Reading a minibinder interface, substitution by substitution

A lysine stands out on one helix of our target, with a glutamate a turn before it and more lysines on the turns that follow. Together with neighboring strands and loops, this helix forms the site on a ketosteroid isomerase-like protein from Pseudoteredinibacter. Every structure and every effect on binding described here is computed, with no experiment behind it.

Target sequence: MSAHDKEAIELVYKTLVKSLLKKDFTKARALYVEQGAYVKPDGELTQNDDELHSELERFSTIIANMNLLKRSIHIVDDTALVVVAWHWADDPSDTPEPQRAIDVLRKSACGEWQFIIDNPMGL

Starting 80-residue minibinder: MSEEELESLLDEDERELYREFMEKAGGLLESRDLDEEEAFEVFADNFLVYMAKRGKIPDIDEIRKRARRILRAYQKARRQ

A model of the two together, with the target as the first chain:
Amino acid sequence: MSAHDKEAIELVYKTLVKSLLKKDFTKARALYVEQGAYVKPDGELTQNDDELHSELERFSTIIANMNLLKRSIHIVDDTALVVVAWHWADDPSDTPEPQRAIDVLRKSACGEWQFIIDNPMGL
Amino acid sequence: MSEEELESLLDEDERELYREFMEKAGGLLESRDLDEEEAFEVFADNFLVYMAKRGKIPDIDEIRKRARRILRAYQKARRQ
Repeated sequence: MSAHDKEAIELVYKTLVKSLLKKDFTKARALYVEQGAYVKPDGELTQNDDELHSELERFSTIIANMNLLKRSIHIVDDTALVVVAWHWADDPSDTPEPQRAIDVLRKSACGEWQFIIDNPMGL
Repeated sequence: MSEEELESLLDEDERELYREFMEKAGGLLESRDLDEEEAFEVFADNFLVYMAKRGKIPDIDEIRKRARRILRAYQKARRQ
């Protein structure tokens, strides 16, 4: 049961990455629930779809230089806490201190996992 | 693993990603911070980004297939 859910969540993340690489913001937005939010660099949540779209656009400009180190998926019922260790570097020889995203996903009534809170900086 | 074995198992893009993985994440596999399935998913994510940098964004099923080949090459290299 949770192994199937873990695979589904992994595909949500890959779908997000692919969508941002292609700048397909309609598809990227569909991975978030209607009231989904993004933790902005200042630590505040996005308040509406326009702000969320702006954060996805910004994310699309840096996604090509992100490196995934580990994704830890913790599932209780229809809720997932996902911790992502990653770093961003223009120069692949750089070894910056890893960042930790802390994301919350919800499994919908139709069985799809979607972001409720996307929190790339772990604020 | 020898360069000849890498060439027989992996294409040029996969070989470059294998080398990047060995540099950045190989220690995580050896310290057992990642199990095999976690390593496969990490490879797949990073390979998707790597391919996109070269203007090649294949579907997710293709990326996952290639990532599994990379992990198997890594595992074979460790046993030898």

That lysine is the target's K14, and the binder lays its third helix across it. All substitutions are in the binder. Each mutant is built on and compared with the working design, meaning the best one so far.

1. Problem: Does L34->F give the target a stronger predicted partner than the starting design? Solution: No, a weaker one. The loop leucine packs against target K70, whereas phenylalanine only grazes target L69. Binder V42 picks up K70, but the rigid ring seems to fit this spot less well than leucine. We keep L34.

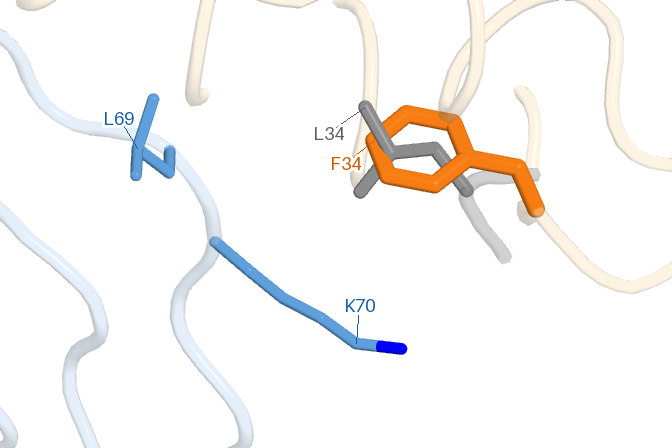
L34->F beside target L69 and K70, with the old side chain gray, the new one orange and target residues blue. Only one of the repeated predictions is pictured each time, with dashes for its possible hydrogen bonds; a bond that most other predictions lack is treated as absent in the text.

2. Problem: For modelled binding, is I70->L an improvement or a regression? Solution: A regression. Neither side chain at this position in binder helix 4 keeps steady contact with the target, so the interface offers no explanation. Isoleucine stays.

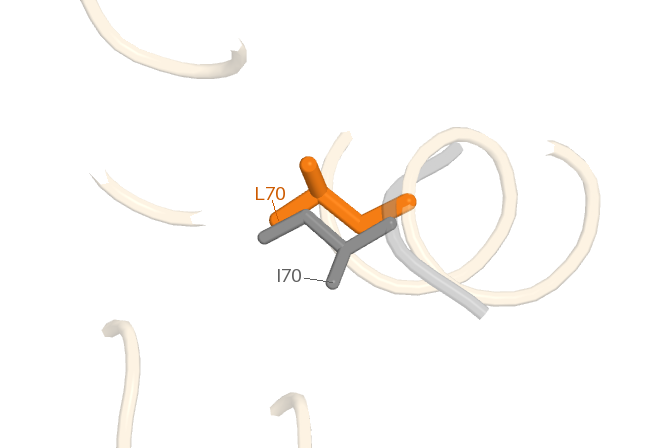
I70->L, with no target residue close enough to draw.

3. Problem: Up, down or flat: predicted binding after K53->F? Solution: Far down. K53, in binder helix 3, rests against A64 in a target loop, and the mutant cannot be placed reliably on the target. A flexible lysine may suit this edge better than a bulky ring. The working design is unchanged.

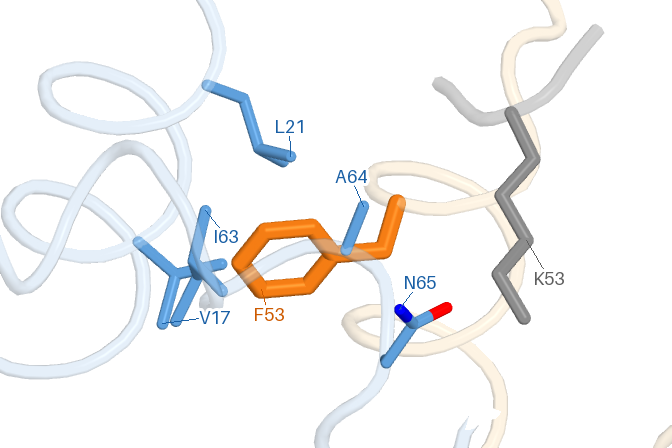
K53->F laid onto the earlier design's pose, near target V17, L21, I63, A64 and N65.

4. Problem: Could I57->D with R64->E weaken the interaction? Solution: Yes, the prediction is that they do. Binder loop residue 57 trades packing on target K18, L21 and K22 for salt bridges to K18 and K22. In helix 4, residue 64 gives up its salt bridge to target E7 and, instead of facing K14 with a like charge, pairs with it. The charges look well matched, but perhaps they do not repay the lost packing and the lost bridge. The pair is dropped.

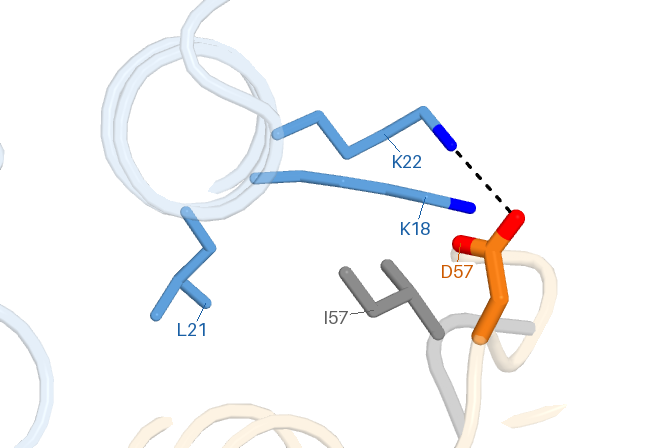
I57->D near target K18, L21 and K22.

5. Problem: Are A39->L, E41->N and I57->D together expected to enhance or reduce affinity? Solution: They are expected to enhance it. In binder helix 3, E41 forms a salt bridge with target K14 but also sits against the like charge of target E10. Neutral N41 still packs on E10 and hydrogen-bonds to K14, which plausibly keeps an attraction while removing a repulsion. D57 again bridges to target K18 and K22, now packing on K22 too, and residue 39 has no steady target contact before or after. The credit cannot be divided, and all three enter the working design.

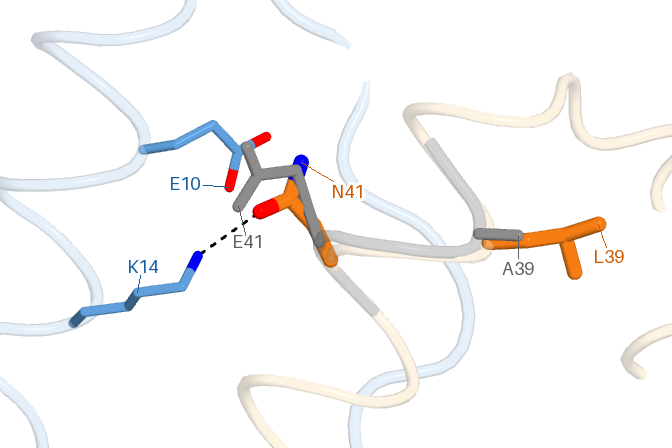
E41->N and A39->L, with target E10 and K14.

6. Problem: Do E38->M, P58->D and I60->V make a stronger predicted partner than the working design? Solution: No, a far weaker one, with no trustworthy bound arrangement. Beforehand, binder E38 only brushes the target strand at K70, R71 and S72, the backbone of loop residue P58 hydrogen-bonds to target K18, and I60 in helix 4 packs on target L11, K14 and K18. A looser loop or a shorter side chain could undermine that packing, though the cause is not isolated. None is kept.

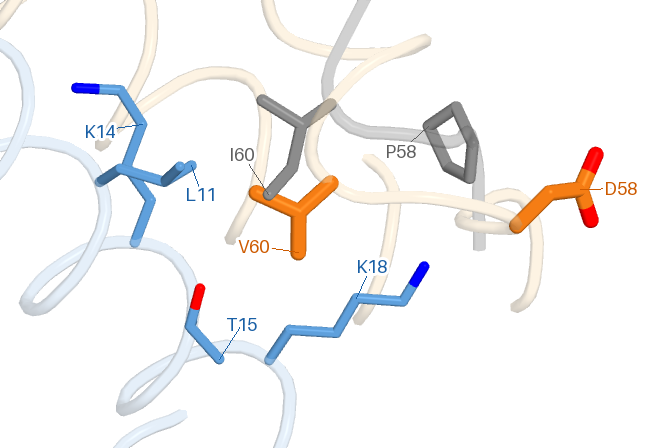
I60->V and P58->D near target L11, K14, T15 and K18.

7. Problem: Is F21->D with A25->L a predicted improvement or a regression? Solution: A regression. Both lie in binder helix 2. F21 packs on target L69, and aspartate, a poor match for leucine, loses that contact. Residue 25 goes from skimming target L69 and H87 to packing on A89, apparently too little compensation. We discard both.

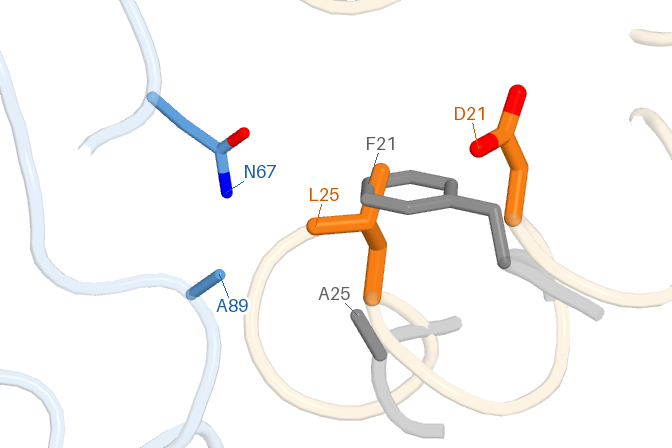
A25->L and F21->D near target N67 and A89, with the old binder laid onto the new pose.

8. Problem: Up, down or flat: modelled binding after E38->D, N41->S and L48->G? Solution: Sharply down, and the complex becomes too uncertain to read. All three are in binder helix 3, where E38 is peripheral, N41 engages target E10 and K14, and L48 packs on target V17 and K18. Glycine removes that hydrophobic side chain and tends to destabilize helices, making it a likely but unproven culprit. The working design stands.

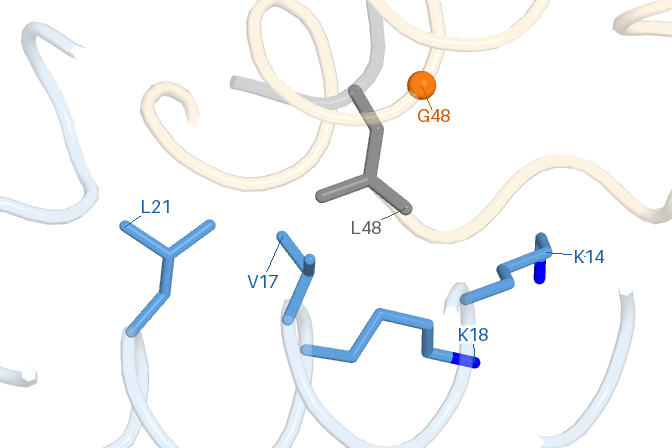
L48->G near target K14, V17, K18 and L21.

9. Problem: Could D45->G weaken the interaction? Solution: Yes, the predicted loss is large. From the middle of binder helix 3, D45 forms salt bridges with target K14 and R71 and packs on L68, tying the target's helix to its strand. With glycine, no dependable pose emerges. Those bridges and a firmer helix probably outweigh the aspartate's closeness to target E10, so D45 stays.

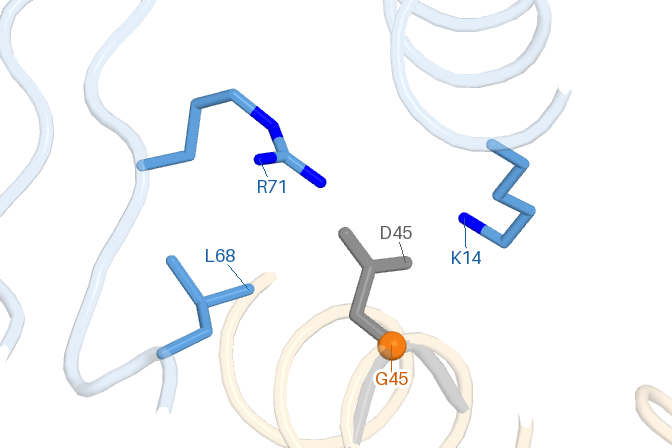
D45->G laid onto the earlier design's pose, with target K14, L68 and R71.

10. Problem: Is R32->W with E38->D expected to raise or lower affinity? Solution: It is expected to do neither. Binder loop residue R32 packs on target K70 and P98, and tryptophan extends this to L69 and A85, while D38 finds a salt bridge with target K6. However, binder L28 and V42 both lose target L69, so gains and losses may cancel. Neither substitution is adopted.

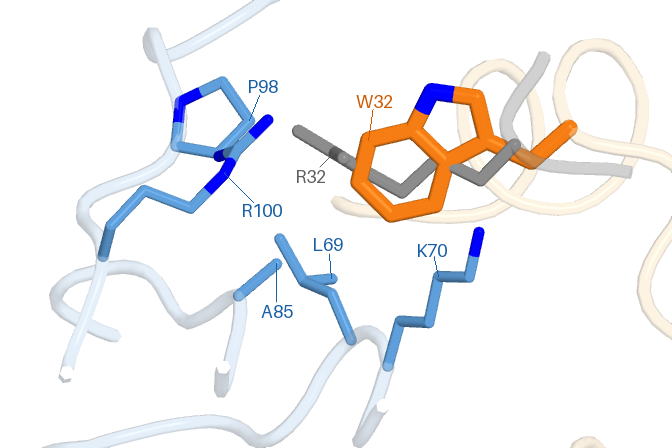
R32->W with target L69, K70, A85, P98 and R100.

11. Problem: Does A52->M with R64->E give the target a stronger predicted partner? Solution: Yes, a stronger one. In binder helix 3, A52 reaches only target L21, while methionine spreads over K18, L21 and K22. Lysine stems are hydrocarbon, so a long, flexible, nonpolar side chain suits them. Residue 64 shifts from faint contact with target E7 and L11 to faint contact with K14. Elsewhere, binder L28 gains target H87, and binder K53 loses a hydrogen bond to the backbone of target A64. Methionine is the more obvious explanation, but it is not tested alone, and both substitutions are carried forward.

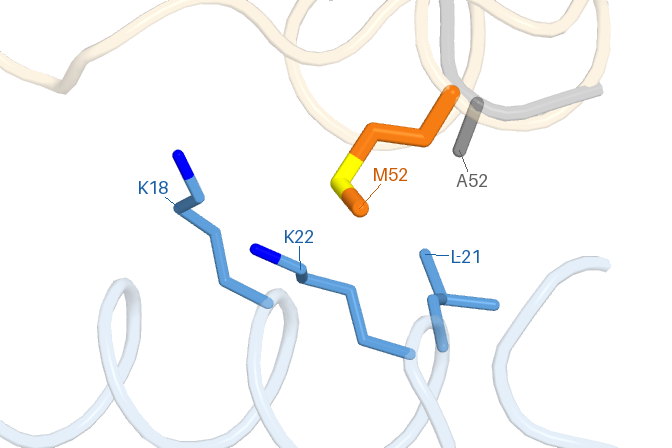
A52->M with target K18, L21 and K22.

12. Problem: In computed binding, are S31->R, R32->Y and N41->E an improvement or a regression? Solution: Neither; the mutant performs on par. At the end of binder helix 2, R31 makes a new contact with target P96, and Y32 widens the packing from target L69 to include K70 and A85. E41 restores both the salt bridge to target K14 and the like charge beside E10, while binder D33 loses its backbone hydrogen bond to target K70. This looks like an even trade, and the working design stays.

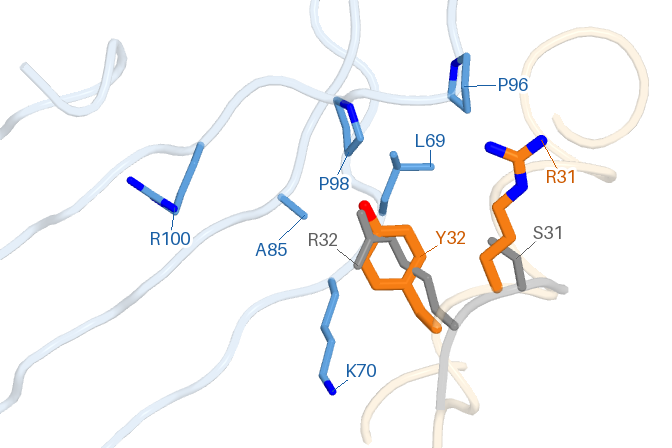
R32->Y and S31->R with target L69, K70, A85, P96, P98 and R100.

13. Problem: Up, down or flat: predicted binding after R32->I, D57->Y and P58->Y? Solution: Down. Among these binder loop positions, residue 32 moves from target L69 to K70, and Y58 preserves the backbone hydrogen bond to target K18. Y57 still packs on target K22 but cannot form the salt bridges to K18 and K22, a plausible cost. Binder K24 gains contacts around target H87, D91 and P96, while binder L28 and Y50 lose H87 and N67, respectively. All three substitutions are set aside.

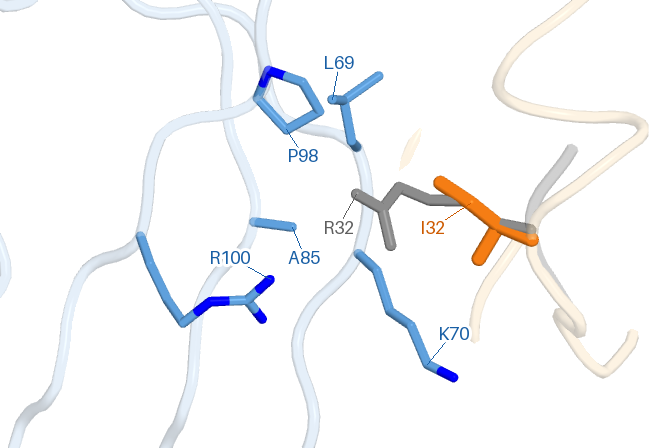
R32->I with target L69, K70, A85, P98 and R100.

14. Problem: Could V49->F weaken the interaction? Solution: Yes, and by a wide margin in the prediction. V49, in binder helix 3, packs on target A64, whereas phenylalanine reaches V17, I63, M66 and L68. That sounds attractive, but binder R32 loses target L69 and D33 loses its backbone hydrogen bond to target K70. The ring may wedge the partners out of register, so valine remains.

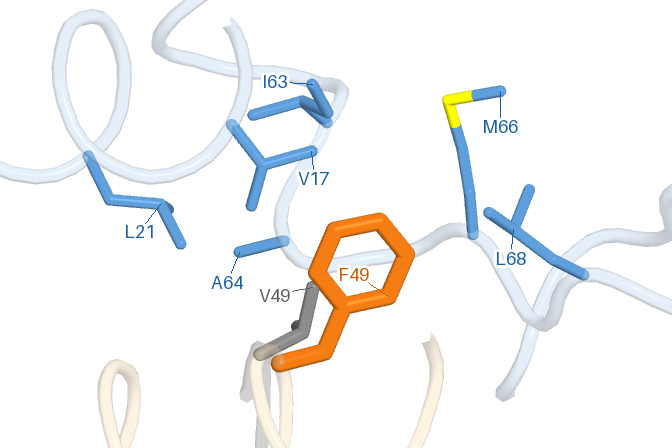
V49->F among target V17, L21, I63, A64, M66 and L68.

15. Problem: Is L48->D expected to be affinity-enhancing or affinity-reducing? Solution: It is expected to be strongly reducing. Binder L48 covers target K14, V17 and K18. Aspartate forms a salt bridge with K18 and touches L21, but gives up K14 and V17, and binder L28, R32 and D33 lose contacts with the target's strands. Despite the surrounding lysines, this position seems to need a hydrophobic side chain. We retain L48.

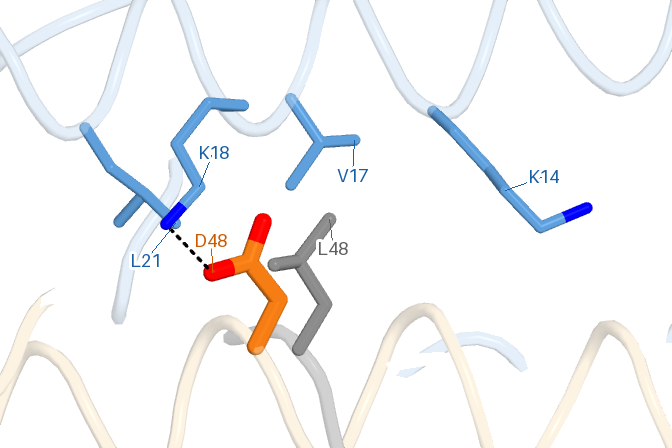
L48->D with target K14, V17, K18 and L21.

16. Problem: Do V42->G and Y50->V make a stronger predicted partner than the working design? Solution: No, a much weaker one. In binder helix 3, V42 packs on target L68 and L69, while glycine scarcely reaches L68. Valine at 50 cannot make the tyrosine's hydrogen bond to target N67. Binder E38 gains a salt bridge to target K70, but D33 loses its hydrogen bond there. Uncovering the leucines is a likely cost, though the two effects are not separated. Both substitutions are rejected.

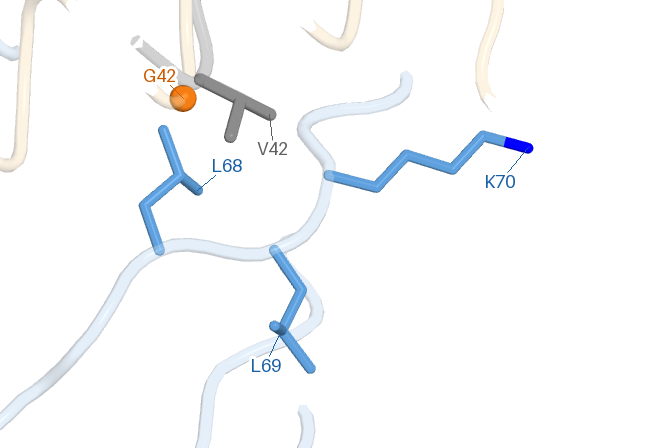
V42->G with target L68, L69 and K70.

17. Problem: For modelled binding, is L17->F an improvement or a regression? Solution: An improvement. Neither residue at this position in binder helix 2 touches the target steadily, and binder R32 and Y50 even lose their contacts with target L69 and N67. The contacts do not explain the gain, although better packing within the binder is conceivable. F17 joins the working design.

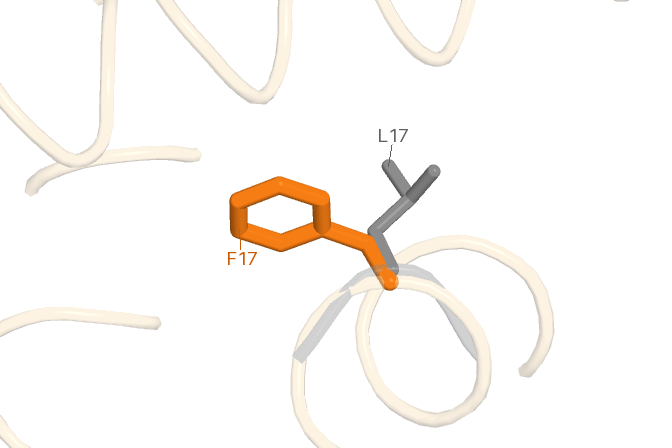
L17->F, with no target residue near enough to be shown.

This mutant is the best overall, carrying L17->F, A39->L, E41->N, A52->M, I57->D and R64->E. Its interface is confidently modelled, and its predicted binding is far better than the starting design's.

Final sequence: MSEEELESLLDEDEREFYREFMEKAGGLLESRDLDEEELFNVFADNFLVYMMKRGKDPDIDEIEKRARRILRAYQKARRQ

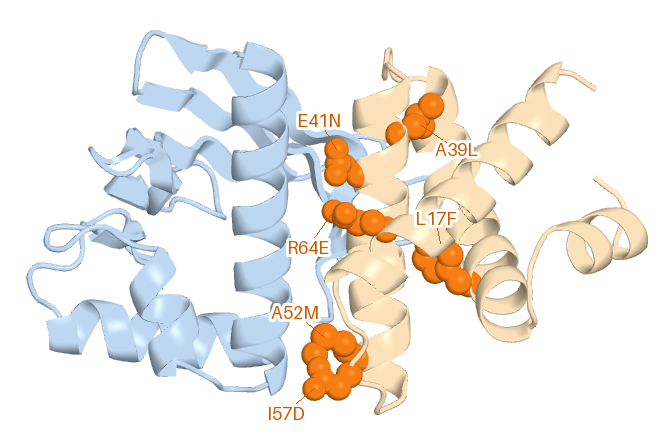
The final complex, with the target pale blue, the binder pale orange and side chains that differ from the start as orange spheres.

So what does this target want? The predictions favor a binder whose third helix spans the target's lysine-rich helix and the strand beside it. At the center, they favor an acid at binder position 45 to bridge target K14 and R71, and leucine at 48 to cover K14 and V17. Binder V42 packs on target L68 and L69, N46 hydrogen-bonds to the L68 backbone, and compact V49 and flexible K53 meet target A64. At target K70, the favored arrangement is binder L34 alongside a backbone hydrogen bond from D33.

With less certainty, since these arrive in combinations, the predictions favor neutral, polar N41 by target E10 and K14, long, nonpolar M52 over K18, L21 and K22, and acidic D57 facing K18 and K22. They disfavor phenylalanine at binder positions 34, 49 and 53, aspartate at 48, and glycine on the contact face of helix 3. Larger aromatics at 32 add contacts without a predicted gain in the combinations tried, while positions 17 and 70 affect predicted binding with no steady target contact at all.